How does a small protein cover a surface where oily side chains lie among charged and polar ones? It must bury the hydrophobic patches without leaving their neighbors short of hydrogen bonds. That is the problem posed by SirA, the sporulation inhibitor of replication from Bacillaceae, for a 70-residue minibinder.

SirA sequence: MREYNIYIIKDDVANDYYGLEAKLFQLFEENRRAKGYLKEVTDQQIRFIIKPVAIGSLDKFIRQQLQDVEGYSCMGNKHFIIMDEMNSQSGLYLDREHITLFSEGAYDAEACFFEVLRKFHPYFMAIDFVHKRYGWLRPIKSLEFVQYP

Starting binder: NVEYIFGKDGSVVVEFRTETEEDRQEGVIDGKSAALQIIYEFLRDKLIRKGSLSDEEQELFNLLQEALAR

A model of the two together, with the target as the first chain:
Amino acid sequence: MREYNIYIIKDDVANDYYGLEAKLFQLFEENRRAKGYLKEVTDQQIRFIIKPVAIGSLDKFIRQQLQDVEGYSCMGNKHFIIMDEMNSQSGLYLDREHITLFSEGAYDAEACFFEVLRKFHPYFMAIDFVHKRYGWLRPIKSLEFVQYP
Amino acid sequence: NVEYIFGKDGSVVVEFRTETEEDRQEGVIDGKSAALQIIYEFLRDKLIRKGSLSDEEQELFNLLQEALAR
């Protein structure tokens, strides 16, 4: 069983932390276990670095992209891909602050959702807190400022 | 460690990384969580580079300075 929180990161933060994603992960991880004042401060840091999910637009986009995919279904803001032959299944849940993605078996179903999401926005970051894994759904290239000799 | 998730065409969709021991040591400084410093450093560097912060940025910067002083 795999569970991902998938956030949209603000452009300038995403670009400044390219190659330094461990620092962003540490902020999210600390916030998850923090209490009291530390929880409040890290909440404000996270709200600063993320963009809200446009639930309505993203829901429609996912349906449009996946409407002809075998094993896809949806109910409200919940989306499901079940690929019995590949022993792969995944469920995607939309919320304002982040997306939650649950997956079991092979990676085929969640890869399908990742491919759709990266078409919607360039700065999705997926975080698996249990296995301490994190990464961008679209690799960020150093396109903003390439130093010329 | 790096883990790759591949798409239907064999291209890499996601490159997952895992925190290293060196990353973890850098994330804990003098018994304090480095989490408080992460966005503070981002905003400090921006202030130095741009000469000013927006109202929202300044408010968060002030909060982080207070939090780090504790």

Every structure and every effect on binding described here is predicted by computer, not measured. Each step makes one or more swaps in the parent, the best design so far. Residues belong to the binder unless marked as SirA's or the target's.

## Step 1: E66D

Q: What does E66D, shortening an acid in helix 3, do?

A: Predicted binding hardly changes. The glutamate only grazes SirA's Y37, while aspartate hydrogen-bonds to it. Perhaps that bond merely replaces one with water. The parent stays.

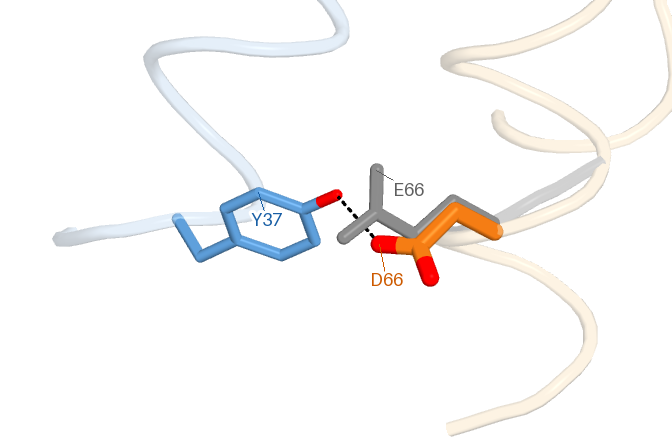
E66D beside SirA's Y37, with the old side chain gray, the new one orange and the target blue. Dashes in these pictures mark polar contacts in a single prediction; the description keeps to bonds found in a majority of the models.

## Step 2: S33P

Q: What about S33P, in the loop before helix 2?

A: It is predicted to strengthen binding. Both residues rest against SirA's E30, so proline may act by stiffening the loop. Elsewhere, E19 gains a backbone hydrogen bond and a salt bridge with target K132, while V13 loses its bond to target R118. This becomes the parent.

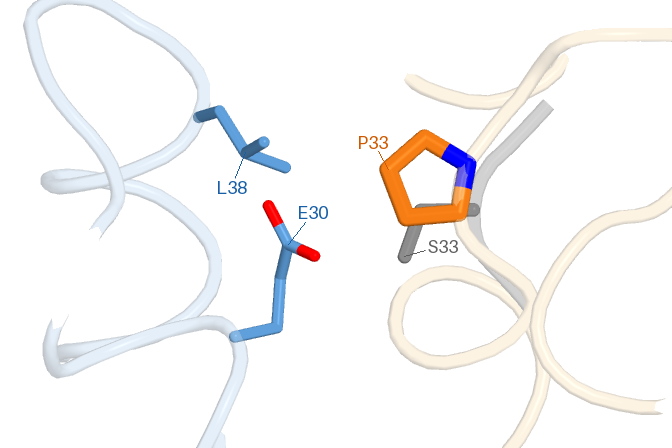
S33P with SirA's E30 and L38.

## Step 3: I39V

Q: How does I39V, trimming a carbon from helix 2, fare?

A: It is an equally good predicted binder. Valine keeps SirA's Q45 and F48, gives up target I49 and adds a backbone hydrogen bond to target Q45. The gains and losses may cancel. I39 stays.

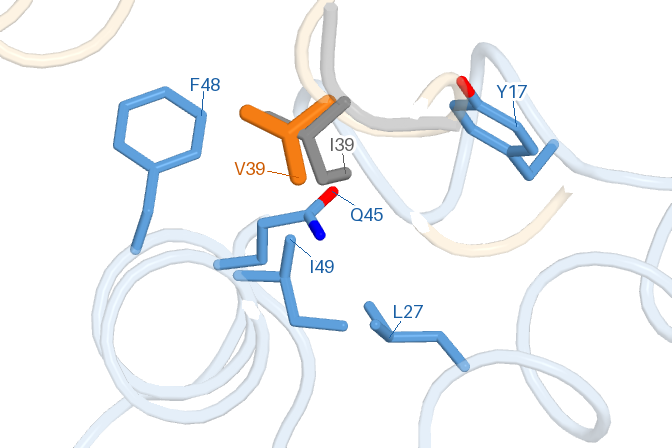
I39V with SirA's Y17, L27, Q45, F48 and I49.

## Step 4: V14M

Q: What follows from V14M, a longer side chain on strand 2?

A: The expected effect is negligible. Valine already meets SirA's F114 and L137. Methionine also reaches the target's A126, G135 and W136, but wider contact brings no clear benefit, possibly because a flexible chain is costly to hold still. V14 remains.

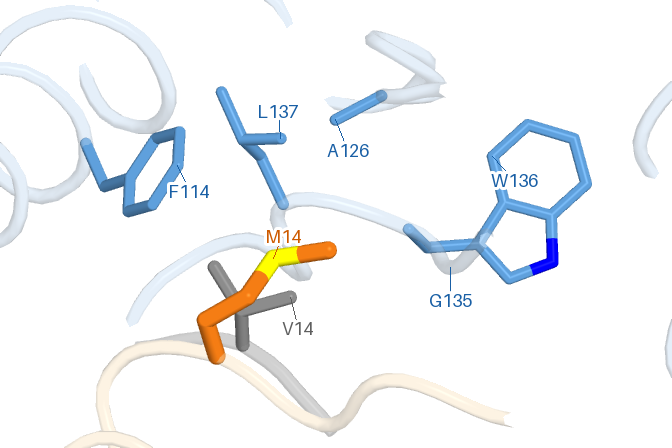
V14M with SirA's F114, A126, G135, W136 and L137.

## Step 5: F6P, D9G, A35I

Q: Suppose F6P in strand 1, D9G in the next loop and A35I in helix 2 come together?

A: The trio is expected to hurt, and is dropped. Glycine removes a like charge near SirA's E115, but isoleucine trades alanine's contacts with target E30 and Q45 for target K23. Position 6 stays marginal to the interface, though proline generally disrupts strands. No single swap can be blamed.

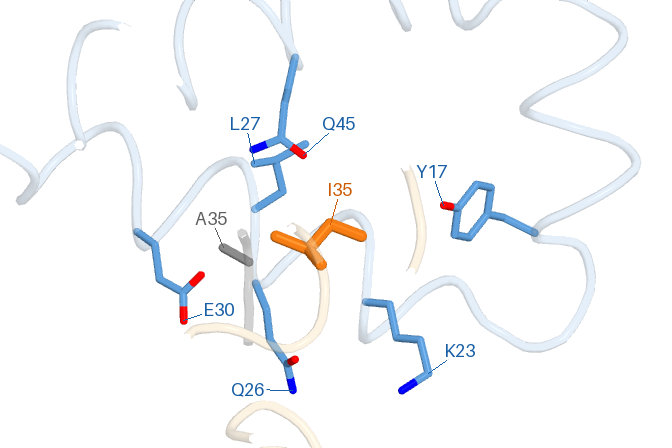
A35I with SirA's Y17, K23, Q26, L27, E30 and Q45.

## Step 6: I38T

Q: What happens when I38T puts a small polar residue in helix 2?

A: The swap is predicted to stabilize the complex, and is kept. Threonine lets go of SirA's K23 but preserves the packing and backbone bond to target Y17. Both T38 and L36 gain backbone hydrogen bonds to target Q45, suggesting a better-seated helix, although E19 loses its links to target K132.

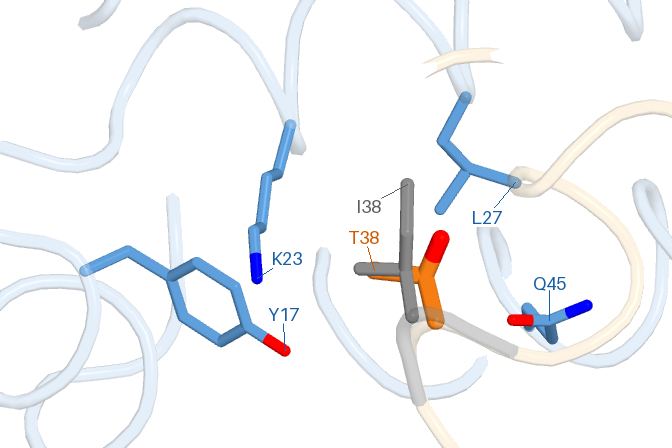
I38T with SirA's Y17, K23, L27 and Q45.

## Step 7: F6Y

Q: Does F6Y, adding a hydroxyl on strand 1, matter?

A: It is expected neither to help nor to hurt. Either ring only brushes SirA's A111, so the hydroxyl probably has little to work with. The parent keeps F6.

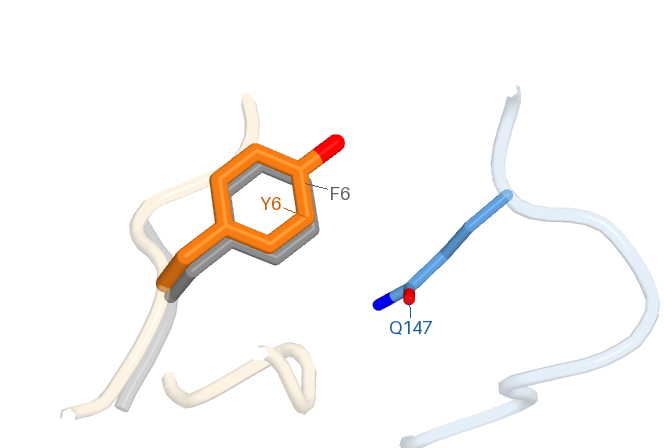
F6Y with SirA's Q147.

## Step 8: E19S, L36T, I39H

Q: What comes of combining E19S, in the loop after strand 2, with L36T and I39H in helix 2?

A: The result is a better predicted binder, and the new parent. Serine removes an acid near SirA's E29 and exchanges a hydrogen bond to target Q26 for backbone pairing with target K132. Threonine gives up leucine's packing against target L38 and V41, and hydrogen-bonds to target Q45. Histidine still lies against target F48 and I49 while adding a hydrogen bond to target Y17. This step alone cannot divide the credit.

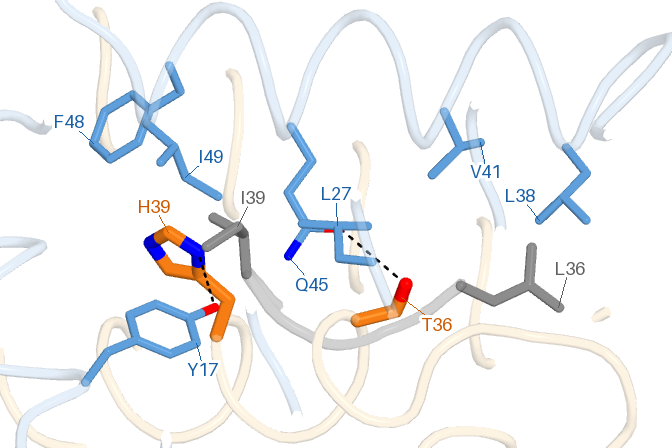
I39H and L36T with SirA's Y17, L27, L38, V41, Q45, F48 and I49.

## Step 9: F16W

Q: How does strand 2 take the larger ring of F16W?

A: It is predicted to weaken binding greatly. Both rings sit among SirA's Y4, F114, A126, R133 and Y134, so the contacts do not explain the drop. The pocket may simply fit phenylalanine and crowd tryptophan. F16 stays.

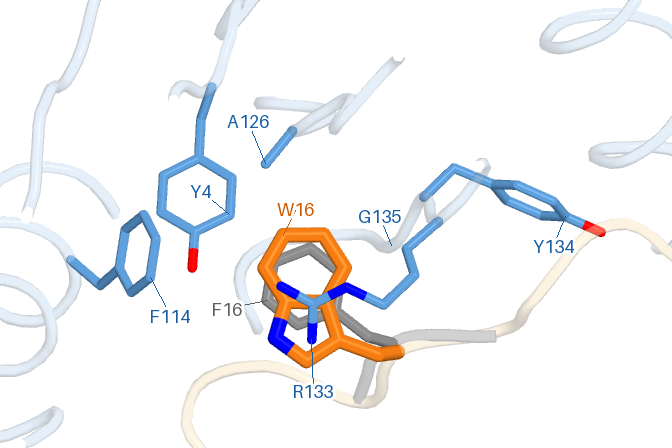
F16W with SirA's Y4, F114, A126, R133, Y134 and G135.

## Step 10: R70M

Q: And R70M, at the binder's C terminus?

A: This is a far poorer predicted binder, so R70 remains. Either side chain leans on SirA's Y37. Farther off, R24, V28 and P33 lose contacts with target Q26, E30 and L27, respectively. That hints at a shifted fit, but the cause is unclear.

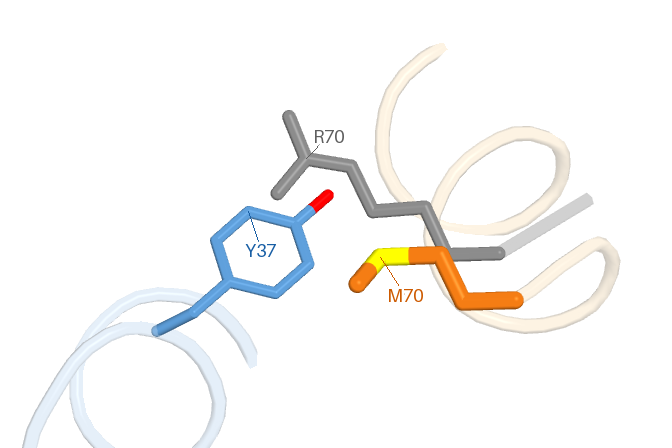
R70M with SirA's Y37.

## Step 11: E57F

Q: What if E57F replaces an acid in helix 3 with an aromatic ring?

A: The swap is predicted to destabilize the complex severely, and is discarded. Glutamate lies against SirA's F48 and near the like charge of target D12, so a ring might look attractive. Yet the variant cannot be placed reliably on SirA, leaving no contacts to interpret.

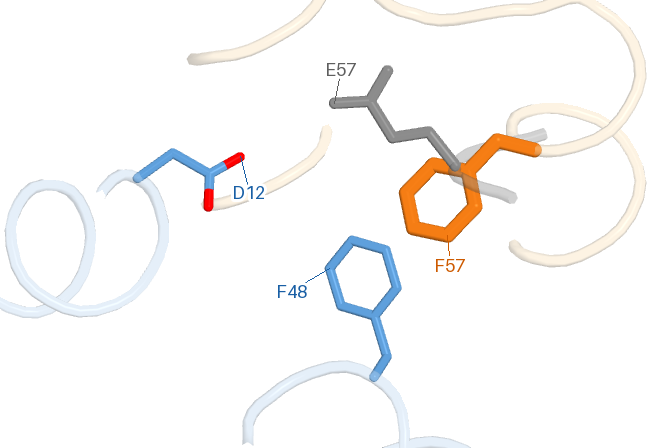
E57F laid onto the parent's pose, with SirA's D12 and F48.

## Step 12: H39I

Q: What does H39I, restoring isoleucine in helix 2, do?

A: It is expected to hurt badly. Isoleucine retains SirA's F48 and I49 and engages target Q45, but histidine's hydrogen bond to target Y17 disappears. This isolates one swap from step 8: in this parent H39 matters, plausibly because it both packs and bonds at a partly polar site. H39 stays.

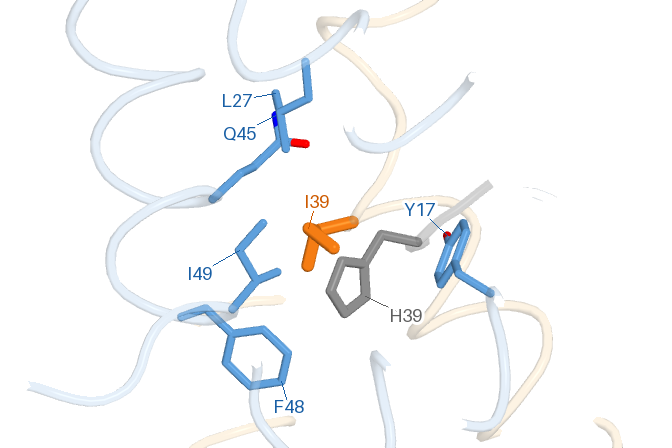
H39I with SirA's Y17, L27, Q45, F48 and I49.

## Step 13: F42Y

Q: How about F42Y, adding a hydroxyl in helix 2?

A: Binding is predicted to weaken sharply. Phenylalanine nestles against SirA's D16, Y17 and L20. Tyrosine gains a hydrogen bond to target D16 but loses target L20, so satisfying the hydroxyl may pull the ring from its hydrophobic seat. F42 is retained.

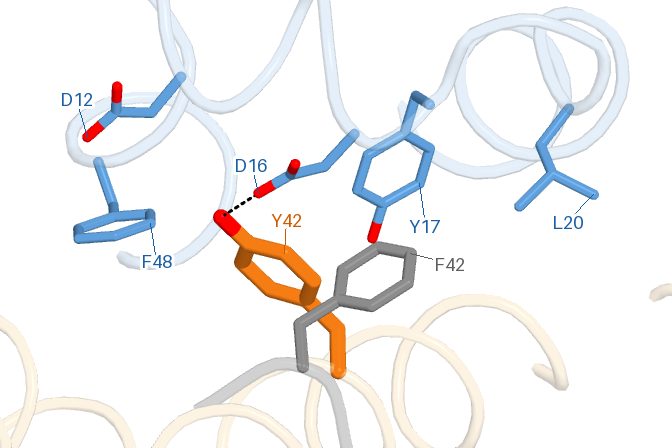
F42Y with SirA's D12, D16, Y17, L20 and F48.

## Step 14: E57K

Q: What does reversing a charge in helix 3 with E57K bring?

A: A much poorer predicted binder. Lysine could in principle pair with SirA's D12, but again no trustworthy bound arrangement emerges. Both replacements suggest that glutamate supplies something outweighing the nearby like charge, though its contact with target F48 does not tell us what. E57 stays.

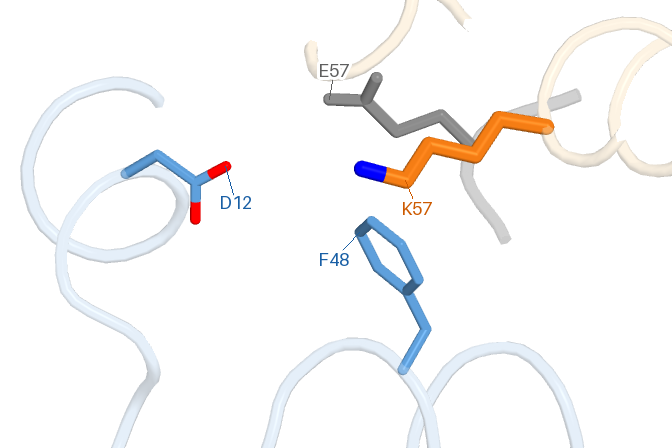
E57K laid onto the parent's pose, with SirA's D12 and F48.

## Step 15: R24Y

Q: Where does R24Y, in helix 1, lead?

A: It is predicted to destabilize the complex greatly. Arginine touches SirA's Q26 and forms a salt bridge with target E29, despite the positive target R33 and K132 nearby. Tyrosine instead rests on and hydrogen-bonds to target R33, apparently a poor exchange. The parent keeps R24.

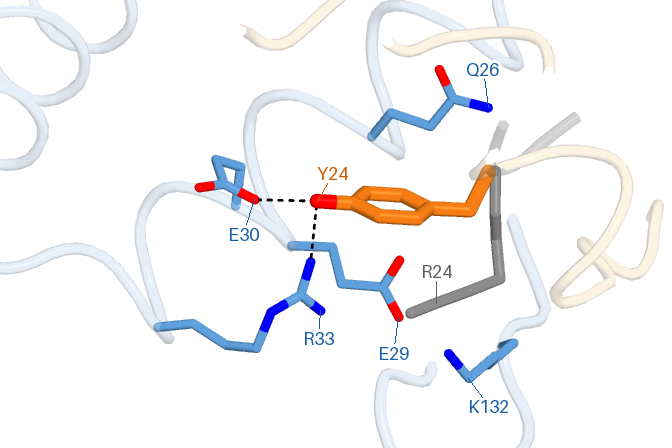
R24Y with SirA's Q26, E29, E30, R33 and K132.

## Step 16: E59A

Q: What is the effect of E59A in helix 3?

A: Predicted binding is essentially unchanged. Neither residue makes lasting contact with SirA, which probably explains why this acid is more dispensable than E57. The swap is not carried forward.

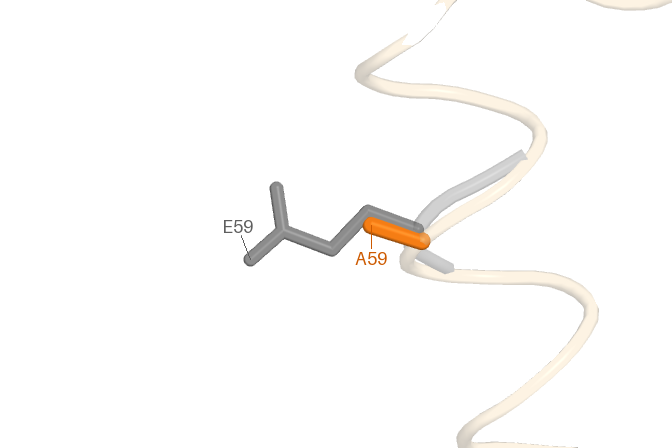
E59A, with no target residue close enough to draw.

## Step 17: E3F, E15I, A34Q

Q: How do E3F in strand 1, E15I in strand 2 and A34Q in helix 2 fare together?

A: They are expected to hurt considerably, and none is kept. Phenylalanine touches SirA's Y107 and R133 but forfeits glutamate's hydrogen bond and salt bridge to them. Position 15 only skims the target either way, and glutamine loses alanine's contact with target K23. The lost polar links are plausible culprits, but no swap is isolated.

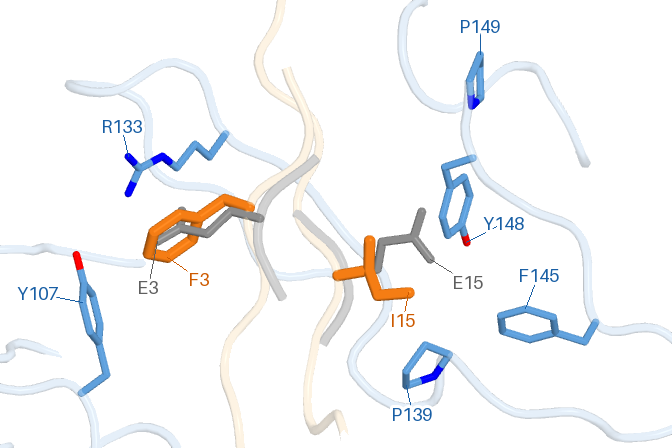
E15I and E3F with SirA's Y107, R133, P139, F145, Y148 and P149.

## Step 18: K8S

Q: What does K8S do in the loop between the strands?

A: Predicted binding stays about level. Lysine scarcely reaches SirA's E115, whereas serine hydrogen-bonds to it through both backbone and side chain. As in step 1, competition from water may cancel the gain. The parent stands.

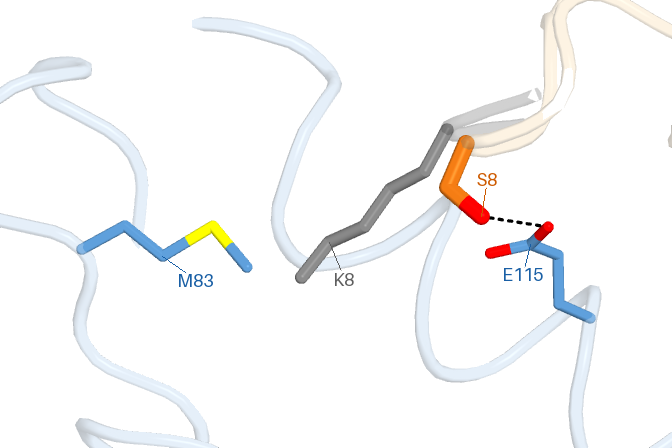
K8S with SirA's M83 and E115.

## What SirA wants from a binder

The best design is the parent from step 8, carrying E19S, S33P, L36T, I38T and I39H. It is a far better predicted binder than the start, and its interface is modelled with confidence.

Final binder: NVEYIFGKDGSVVVEFRTSTEEDRQEGVIDGKPAATQTHYEFLRDKLIRKGSLSDEEQELFNLLQEALAR

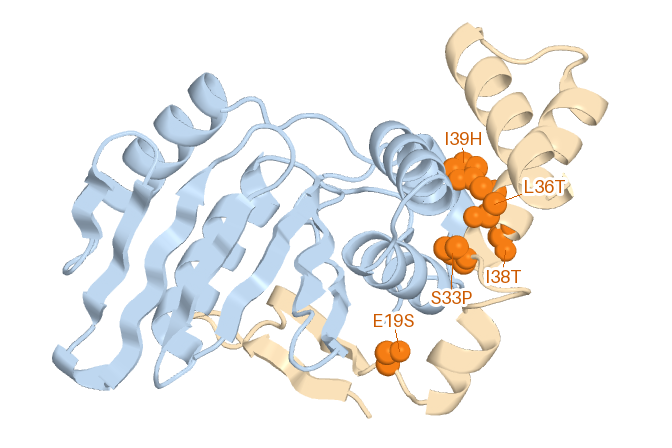
The final complex, with SirA pale blue, the binder pale orange and side chains that differ from the start as orange spheres.

Along the strands, the predictions favor phenylalanine at 16 and a hydrophobic residue at 14, where valine suffices, both against SirA's F114. The backbones of R17 and S19 pair with target Y134 and K132, and E3 bridges to target R133.

In and around the helices, they favor proline at 33, threonine at 38, histidine at 39 to bond with target Y17, and phenylalanine at 42 beside target L20. Serine at 19 and threonine at 36 are supported only as part of a group. The charged R24, E57 and R70 are best retained, while positions 8, 59 and 66 tolerate the swaps tried.

The predictions argue against enlarging the rings at 16 and 42, returning to isoleucine at 39, or replacing E57 merely because another acid is near. An added contact or hydrogen bond is not enough by itself to strengthen predicted binding.